# Side-chain replacements in a minibinder against a bacterial polyketide cyclase/dehydrase

The starting design is a 67-residue, three-helix minibinder that lies against a bacterial polyketide cyclase/dehydrase mainly through helix 3. All structures and outcomes here are computed, not measured, and real binding may differ.

Target sequence: MGCFNSVVVDAPVNRVWGALRNFHDMSWAADEVECEPVGAYAGNQIGAKRIINGTFYETLVGLDDQARIMRYRIDVGTDSASKDNVQEFVGEIRAVPITEDNTTLVVWTTSWEPSTGAVAEPGDAVYQAMLSELQRSFD

Starting binder: SREEAKRRLRETIKAMPEMTDEELEAEYEEVKGEVDGLTPEEDPALFLALLLHILAYEIFQRQLAQQ

Predicted complex (target, then binder):
């Protein structure tokens, strides 16, 4: 199960990737998106952890600067950056150059385990809105 | 309005530890209906979509804890 969302950002790929590649830096998002870095790793190191709005505990699980791909998981079953977790939700953000006009396609995909019927799912809305904020941050 | 959505997001996060499962699910369904009625470009869309995501995550966390 999962979502696929994308946006064109009016900026060169290295500027867009520069904004995305630090797992601890969500400054491109709206001011109500709060990011607290936790743990021993820096935002460009595998194992980096963050807390979003005091509720989402996330871990960086892949960062490929050559391909411009970031992969993370949403940690479930823990309110601590140091706790073991059940990997139910994984996300991937990829920045792809559009060489024709020197802009960037940003692709955000998510996947999760099938619902047990009781699991609420946010759908595409949060990713569409977050990508709009990324786009606006380069206006 | 955007200011109302911002306030609602912040207040819900603050209140969420004290909400019952029934209250949480009801709020999720209400916010889902509001989000389904918006396009991503509309002023409150980010804050309501983020709120919906936070509510979904809390419901999932509680369901997992019951296992």
């Amino acid at each position: 199960m999962g979502c696929f969302n994308s946006v064109v950002v009016d900026a060169p790929v290295n500027r867009v990737w520069g904004a995305l590649r630090n797992f601890h830096d969500m400054s491109w998002a709206a001011d109500e998106v709060e990011c607290e870095p936790v743990g021993a790793y820096a935002g460009n190191q595998i194992g980096a952890k963050r807390i979003i709005n005091g509720t989402f505990y996330e871990t960086l699980v892949g960062l490929d600067d050559q391909a411009r791909i970031m992969r993370y998981r949403i940690d479930v079953g823990t309110d601590s950056a140091s706790k073991d977790n059940v990997q139910e939700f994984v996300g991937e953000i990829r920045a792809v150059p559009i060489t024709e006009d020197n802009t960037t396609l940003v692709v955000w995909t998510t996947s999760w385990e099938p619902s047990t019927g009781a699991v609420a799912e946010p759908g595409d809305a949060v990713y569409q809105a977050m990508l709009s904020e990324l786009q606006r941050s380069f206006d | 309005s955007r200011e109302e959505a911002k306030r609602r997001l912040r207040e819900t996060i603050k209140a969420m530890p004290e909400m019952t499962d029934e209250e949480l699910e009801a709020e999720y369904e209400e916010v889902k209906g509001e989000v389904d009625g918006l396009t991503p470009e509309e002023d409150p869309a980010l804050f309501l979509a983020l709120l919906l995501h936070i509510l979904a995550y809390e419901i999932f966390q509680r369901q997992l804890a019951q296992q």

Binder L46, A49 and H53 line the target helix that includes A125, V126 and A129. Binder I54 and Y57 cover target strand residues T55 and F56, while Y28, A56 and I59 of the binder gather around target loop residue A120. Binder K6 and F47 meet target E32.

## 1. R10K, E11A and E18S

What R10K, E11A and E18S do to predicted binding is leave it about the same. All lie in helix 1, where position 10 trades a glancing contact with target E32 for one with E34, and the others make no lasting contact. The starting design is retained.

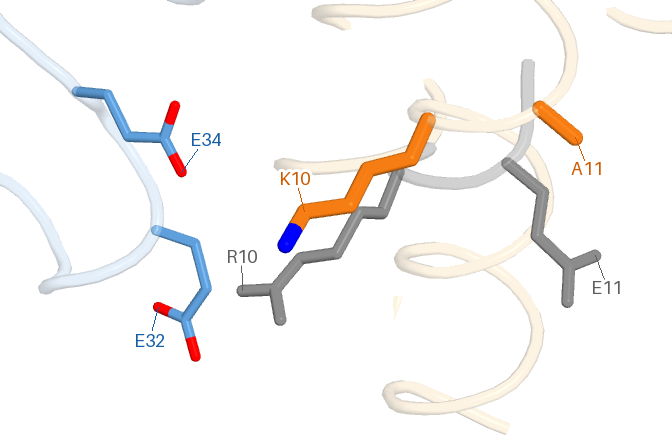
R10K and E11A near target E32 and E34, with old side chains gray, new ones orange and target residues blue. These views use one predicted model apiece and draw its polar contacts as dashes; the text follows the consensus of the predictions, so the two can differ.

## 2. A49K, L52F and Y57Q

Together, A49K, L52F and Y57Q seem to hurt modelled binding, and they are dropped. The variant cannot be placed reliably. Lysine may not fit where binder A49 meets target A125 and V126, and glutamine removes the ring that covers target T55, F56 and I74.

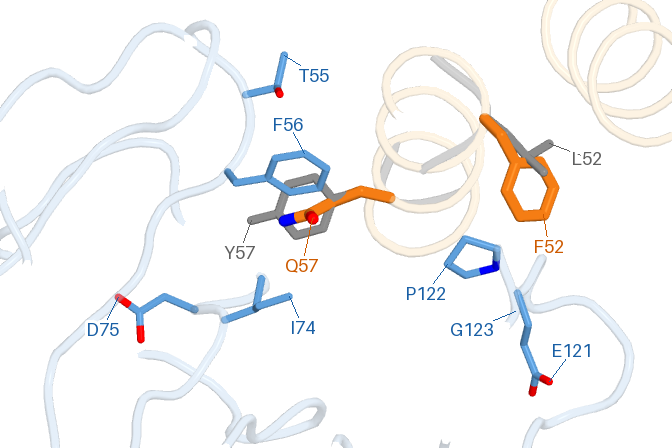
Y57Q and L52F, overlaid on the earlier pose, near target T55, F56, I74 and P122.

## 3. A49E

The computed binding call for A49E is a loss, so alanine stays. This replacement alone leaves the binder without a dependable placement. Its small methyl group at position 49 sat against target A125 and V126, a nonpolar surface that probably cannot accommodate a longer, charged side chain.

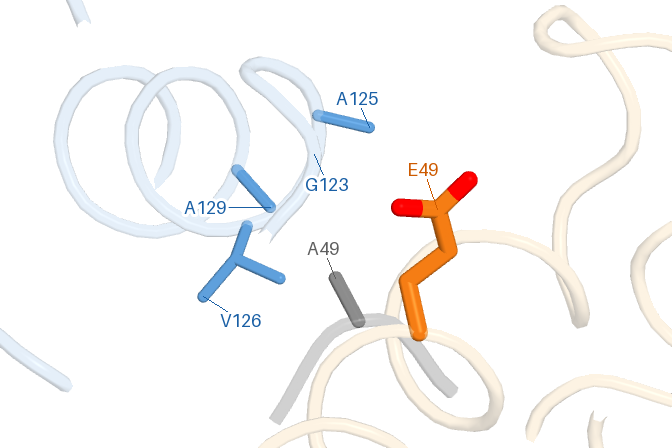
A49E beside target A125, V126 and A129.

## 4. Y28A, L52F and Y57F

Y28A, L52F and Y57F modify the binder, and its predicted affinity holds steady. Binder A28 gives up the contacts with target A120 and E121, and F52 only grazes the target. Binder F57 loses the hydrogen bond to the target D75 backbone but rests on target F56, I74 and V76, suggesting that the ring matters more than the hydroxyl. None is kept.

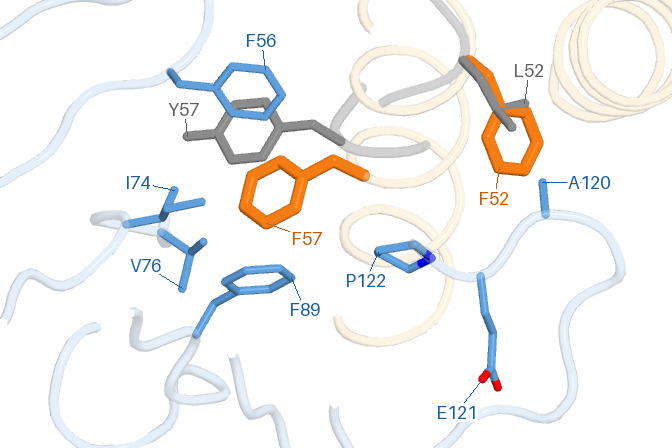
Y57F and L52F among target F56, I74, V76 and E121.

## 5. I13L, L50Q and H53L

For this binder, I13L, L50Q and H53L are expected to hinder binding and are discarded. No clear bound arrangement emerges. Possible causes are removal of the binder H53 ring from target F56, P122 and V126, or a polar glutamine near target V33 and V126.

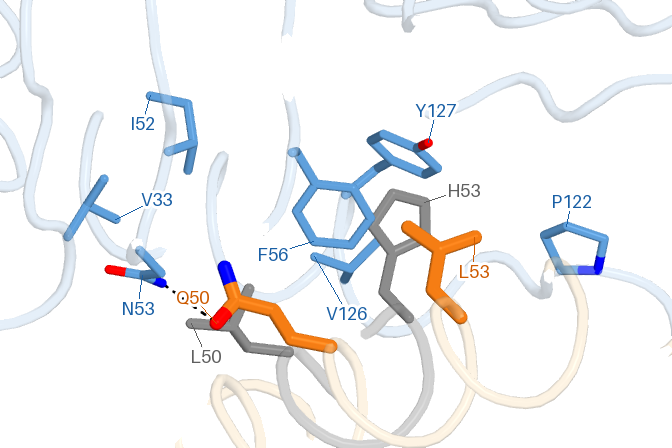
H53L and L50Q near target V33, F56, P122 and V126.

## 6. F47H

What F47H does to modelled binding is leave it essentially as is. Histidine keeps this helix 3 position against target E32 and adds a hydrogen bond to it, which may merely replace bonds to water. Phenylalanine stays.

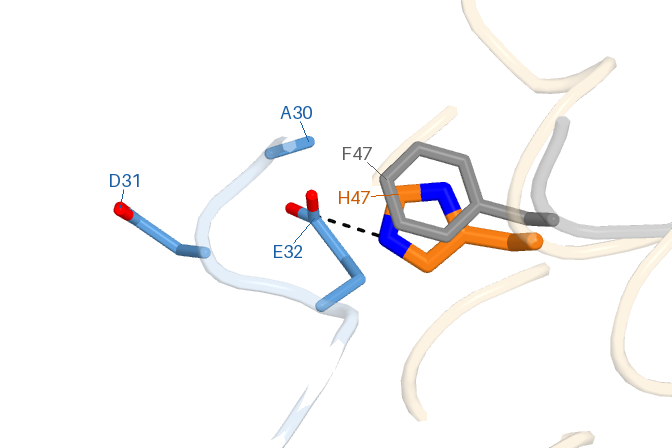
F47H beside target A30, D31 and E32.

## 7. E25R and L46V

The pair E25R and L46V seems to help predicted binding and becomes the best design so far. The shorter valine holds target A30 and A129 but releases M130 and E133. Binder R25, in helix 2, brushes target V119 and A120, and the binder E41 backbone gains a hydrogen bond to target R136. Neither replacement can be credited alone.

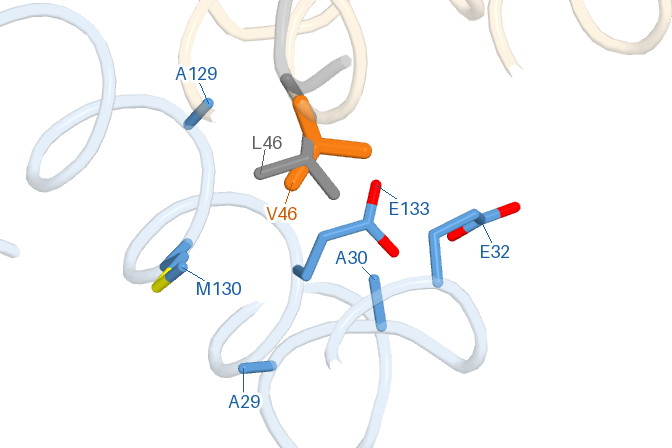
L46V among target A30, A129, M130 and E133.

## 8. F60Y and L64W

The computed call for F60Y and L64W is no change in binding, and neither is kept. Binder F60 by now lies against target Q87 and A118. Tyrosine hydrogen-bonds to target Q87 and the E113 backbone, and tryptophan leans on target Q87 and S115. Binder loop residues P40 and E41 lose contacts, perhaps cancelling these additions.

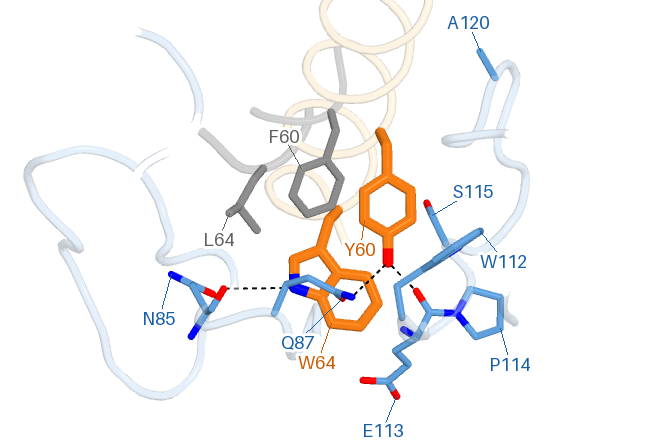
F60Y and L64W near target Q87, W112, E113 and S115.

## 9. H53R and F60H

With H53R and F60H in helix 3, the binder's expected affinity falls. Arginine keeps target F56 and hydrogen-bonds to Y127, but leaves P122 and V126. Binder H60 only skims the target where phenylalanine had packed. Lost nonpolar contact is a plausible cause, and both are dropped.

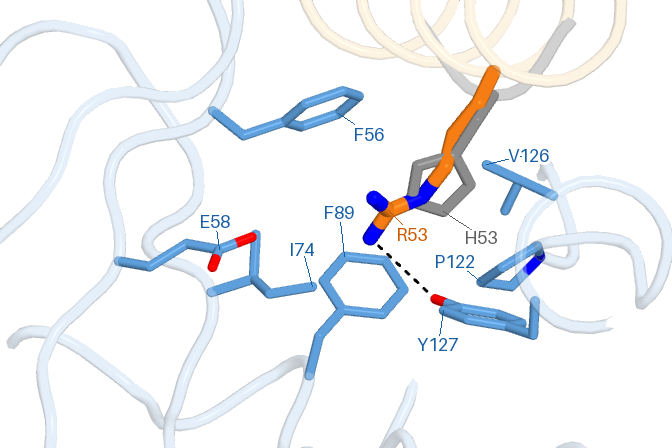
H53R among target F56, P122, V126 and Y127.

## 10. Y28F

For this binder, Y28F is predicted to help binding greatly, giving the best design so far. Binder Y28, which initially hydrogen-bonded to the target E121 backbone, by this step rests only on target A120. Phenylalanine spreads across target A120, E121 and P122, and binder F60 gains target F89. Removing the hydroxyl probably lets the ring settle closer to the loop without burying a polar group.

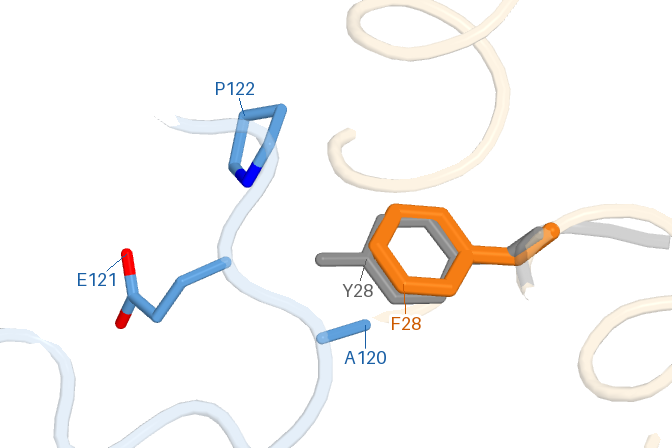
Y28F against target A120, E121 and P122.

## 11. Q66R

What Q66R does to computed binding is leave it much as it was. Neither side chain engages the target steadily from the end of helix 3, and glutamine is retained.

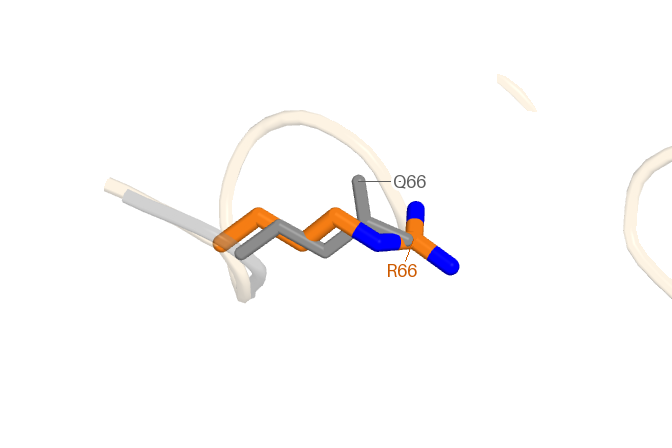
Q66R, with no target residue close enough to draw.

## 12. H53W and Y57F

H53W with Y57F seems to hurt predicted binding, and the pair is set aside. Tryptophan gains target F56 and F89 but loses Y127, while phenylalanine exchanges target T55 for I74 and V76. These contacts do not readily explain the loss. Since Y57F is tolerated in step 4, the bulky tryptophan is the likelier cause.

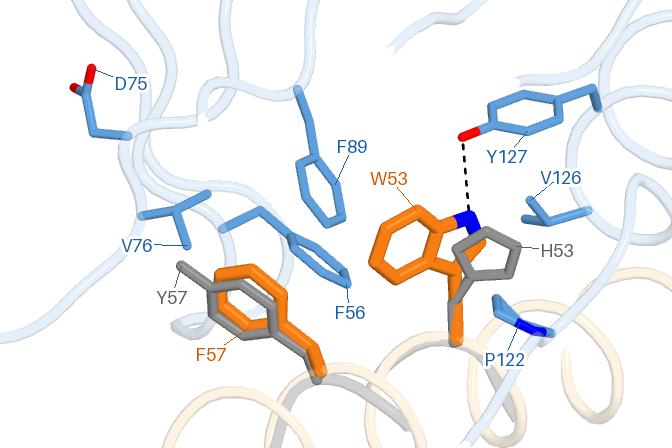
H53W and Y57F among target F56, V76, F89 and Y127.

## 13. K6D, L50S and H53W

The modelled binding call for K6D, L50S and H53W is a large loss, and none is kept. With no trustworthy pose, the reasons are inferred from the old contacts. Aspartate would face the like charge of target E32, serine would withdraw nonpolar cover from target V126, and tryptophan may crowd the same surface.

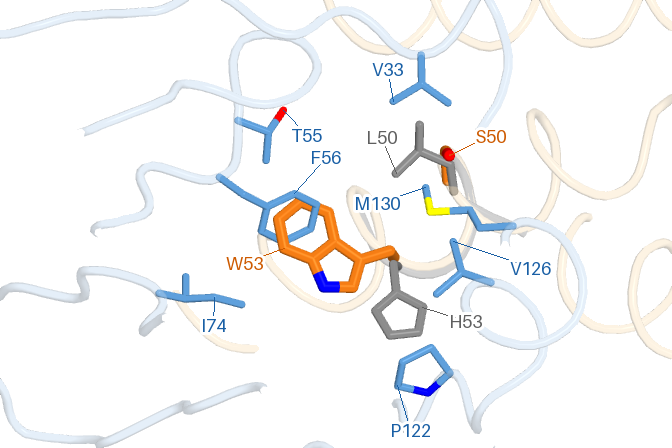
H53W and L50S, overlaid on the earlier pose, near target V33, F56, P122 and V126.

## 14. R10Y and V46A

R10Y and V46A modify the binder, and its predicted affinity falls sharply. Tyrosine hydrogen-bonds to target E34, but alanine abandons target A30, A129 and M130 for E32, and binder K6 loses its contact with target E32. Alanine may be too small for this nonpolar patch, although tyrosine could also contribute. Both are discarded.

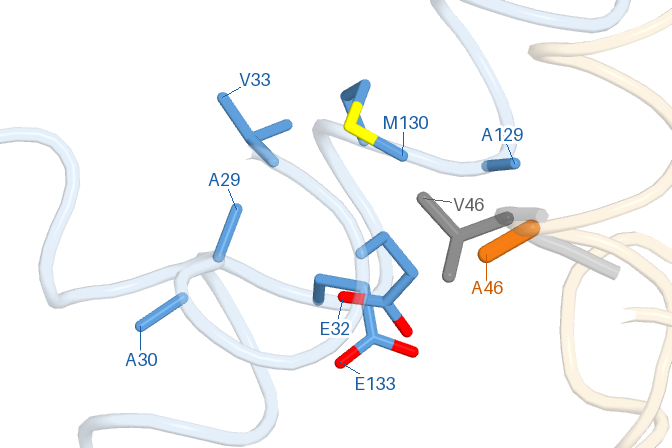
V46A near target A30, E32, A129 and M130.

## 15. R10M, L52E and I54V

For this binder, R10M, L52E and I54V are expected to hinder binding severely and are dropped. Binder M10 stays peripheral, and V54 still covers target T55 and F56. Glutamate gives up leucine's contact with target P122, and binder F28 separates from target E121 and P122. A negative charge beside this loop is a likely, though unisolated, cause.

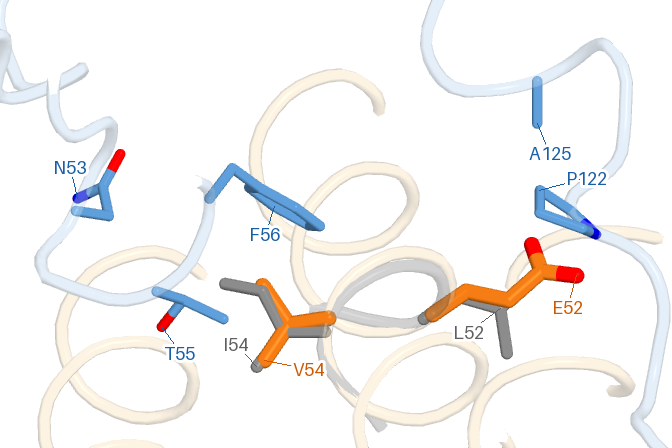
I54V and L52E near target T55, F56, P122 and A125.

## 16. R10K, E41K and F47P

What R10K, E41K and F47P do to predicted binding is strengthen it, and all are carried forward. In the binder loop, E41 only grazed target S132 and R136, whereas K41 hydrogen-bonds to target S132 and Q135 and, through its own backbone, to R136. Binder P47 keeps target E32, and K10 remains marginal. The contacts point toward K41, but its effect is not isolated.

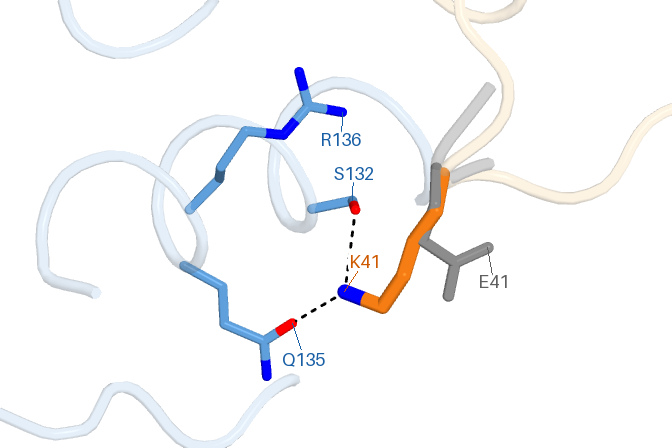
E41K beside target S132, Q135 and R136.

## The final design

The overall best design carries R10K, E25R, Y28F, E41K, L46V and F47P. It is predicted to bind far better than the start, with a confidently modelled interface.

Final binder: SREEAKRRLKETIKAMPEMTDEELRAEFEEVKGEVDGLTPKEDPAVPLALLLHILAYEIFQRQLAQQ

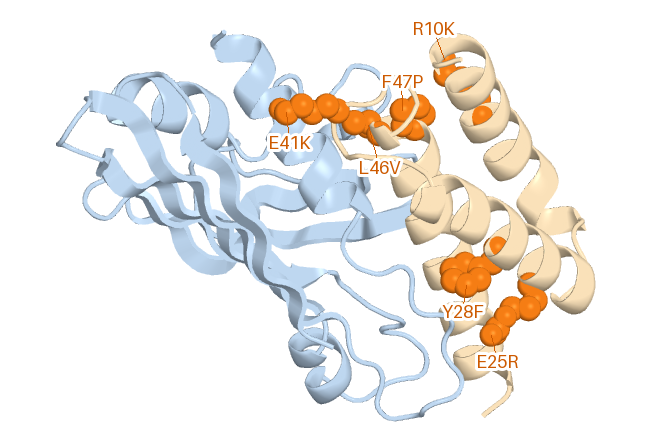
The whole final complex, with the target pale blue, the binder pale orange and side chains that differ from the start as orange spheres.

## What the target wants

The predictions favor a largely nonpolar helix 3 face, supported from helix 2 by phenylalanine at binder position 28 against target A120–P122. That phenylalanine and the small binder A49, against target A125 and V126, have the clearest support because single replacements test them.

Combined replacements suggest the rest. On the binder, they favor valine at 46, leucines at 50 and 52, and histidine at 53, where every variant tried fares worse. Aromatic rings suit binder 57, over target F56, and binder 60, near target F89. At the edges, lysines suit binder 6, near target E32, and binder 41, near target S132 and Q135. Binder positions 11, 18, 47 and 66 appear tolerant.

The predictions argue against charge at binder 49 or 52, polar side chains at 50, an acid at 6, shrinking 46 to alanine, and replacing H53 with leucine, arginine or tryptophan.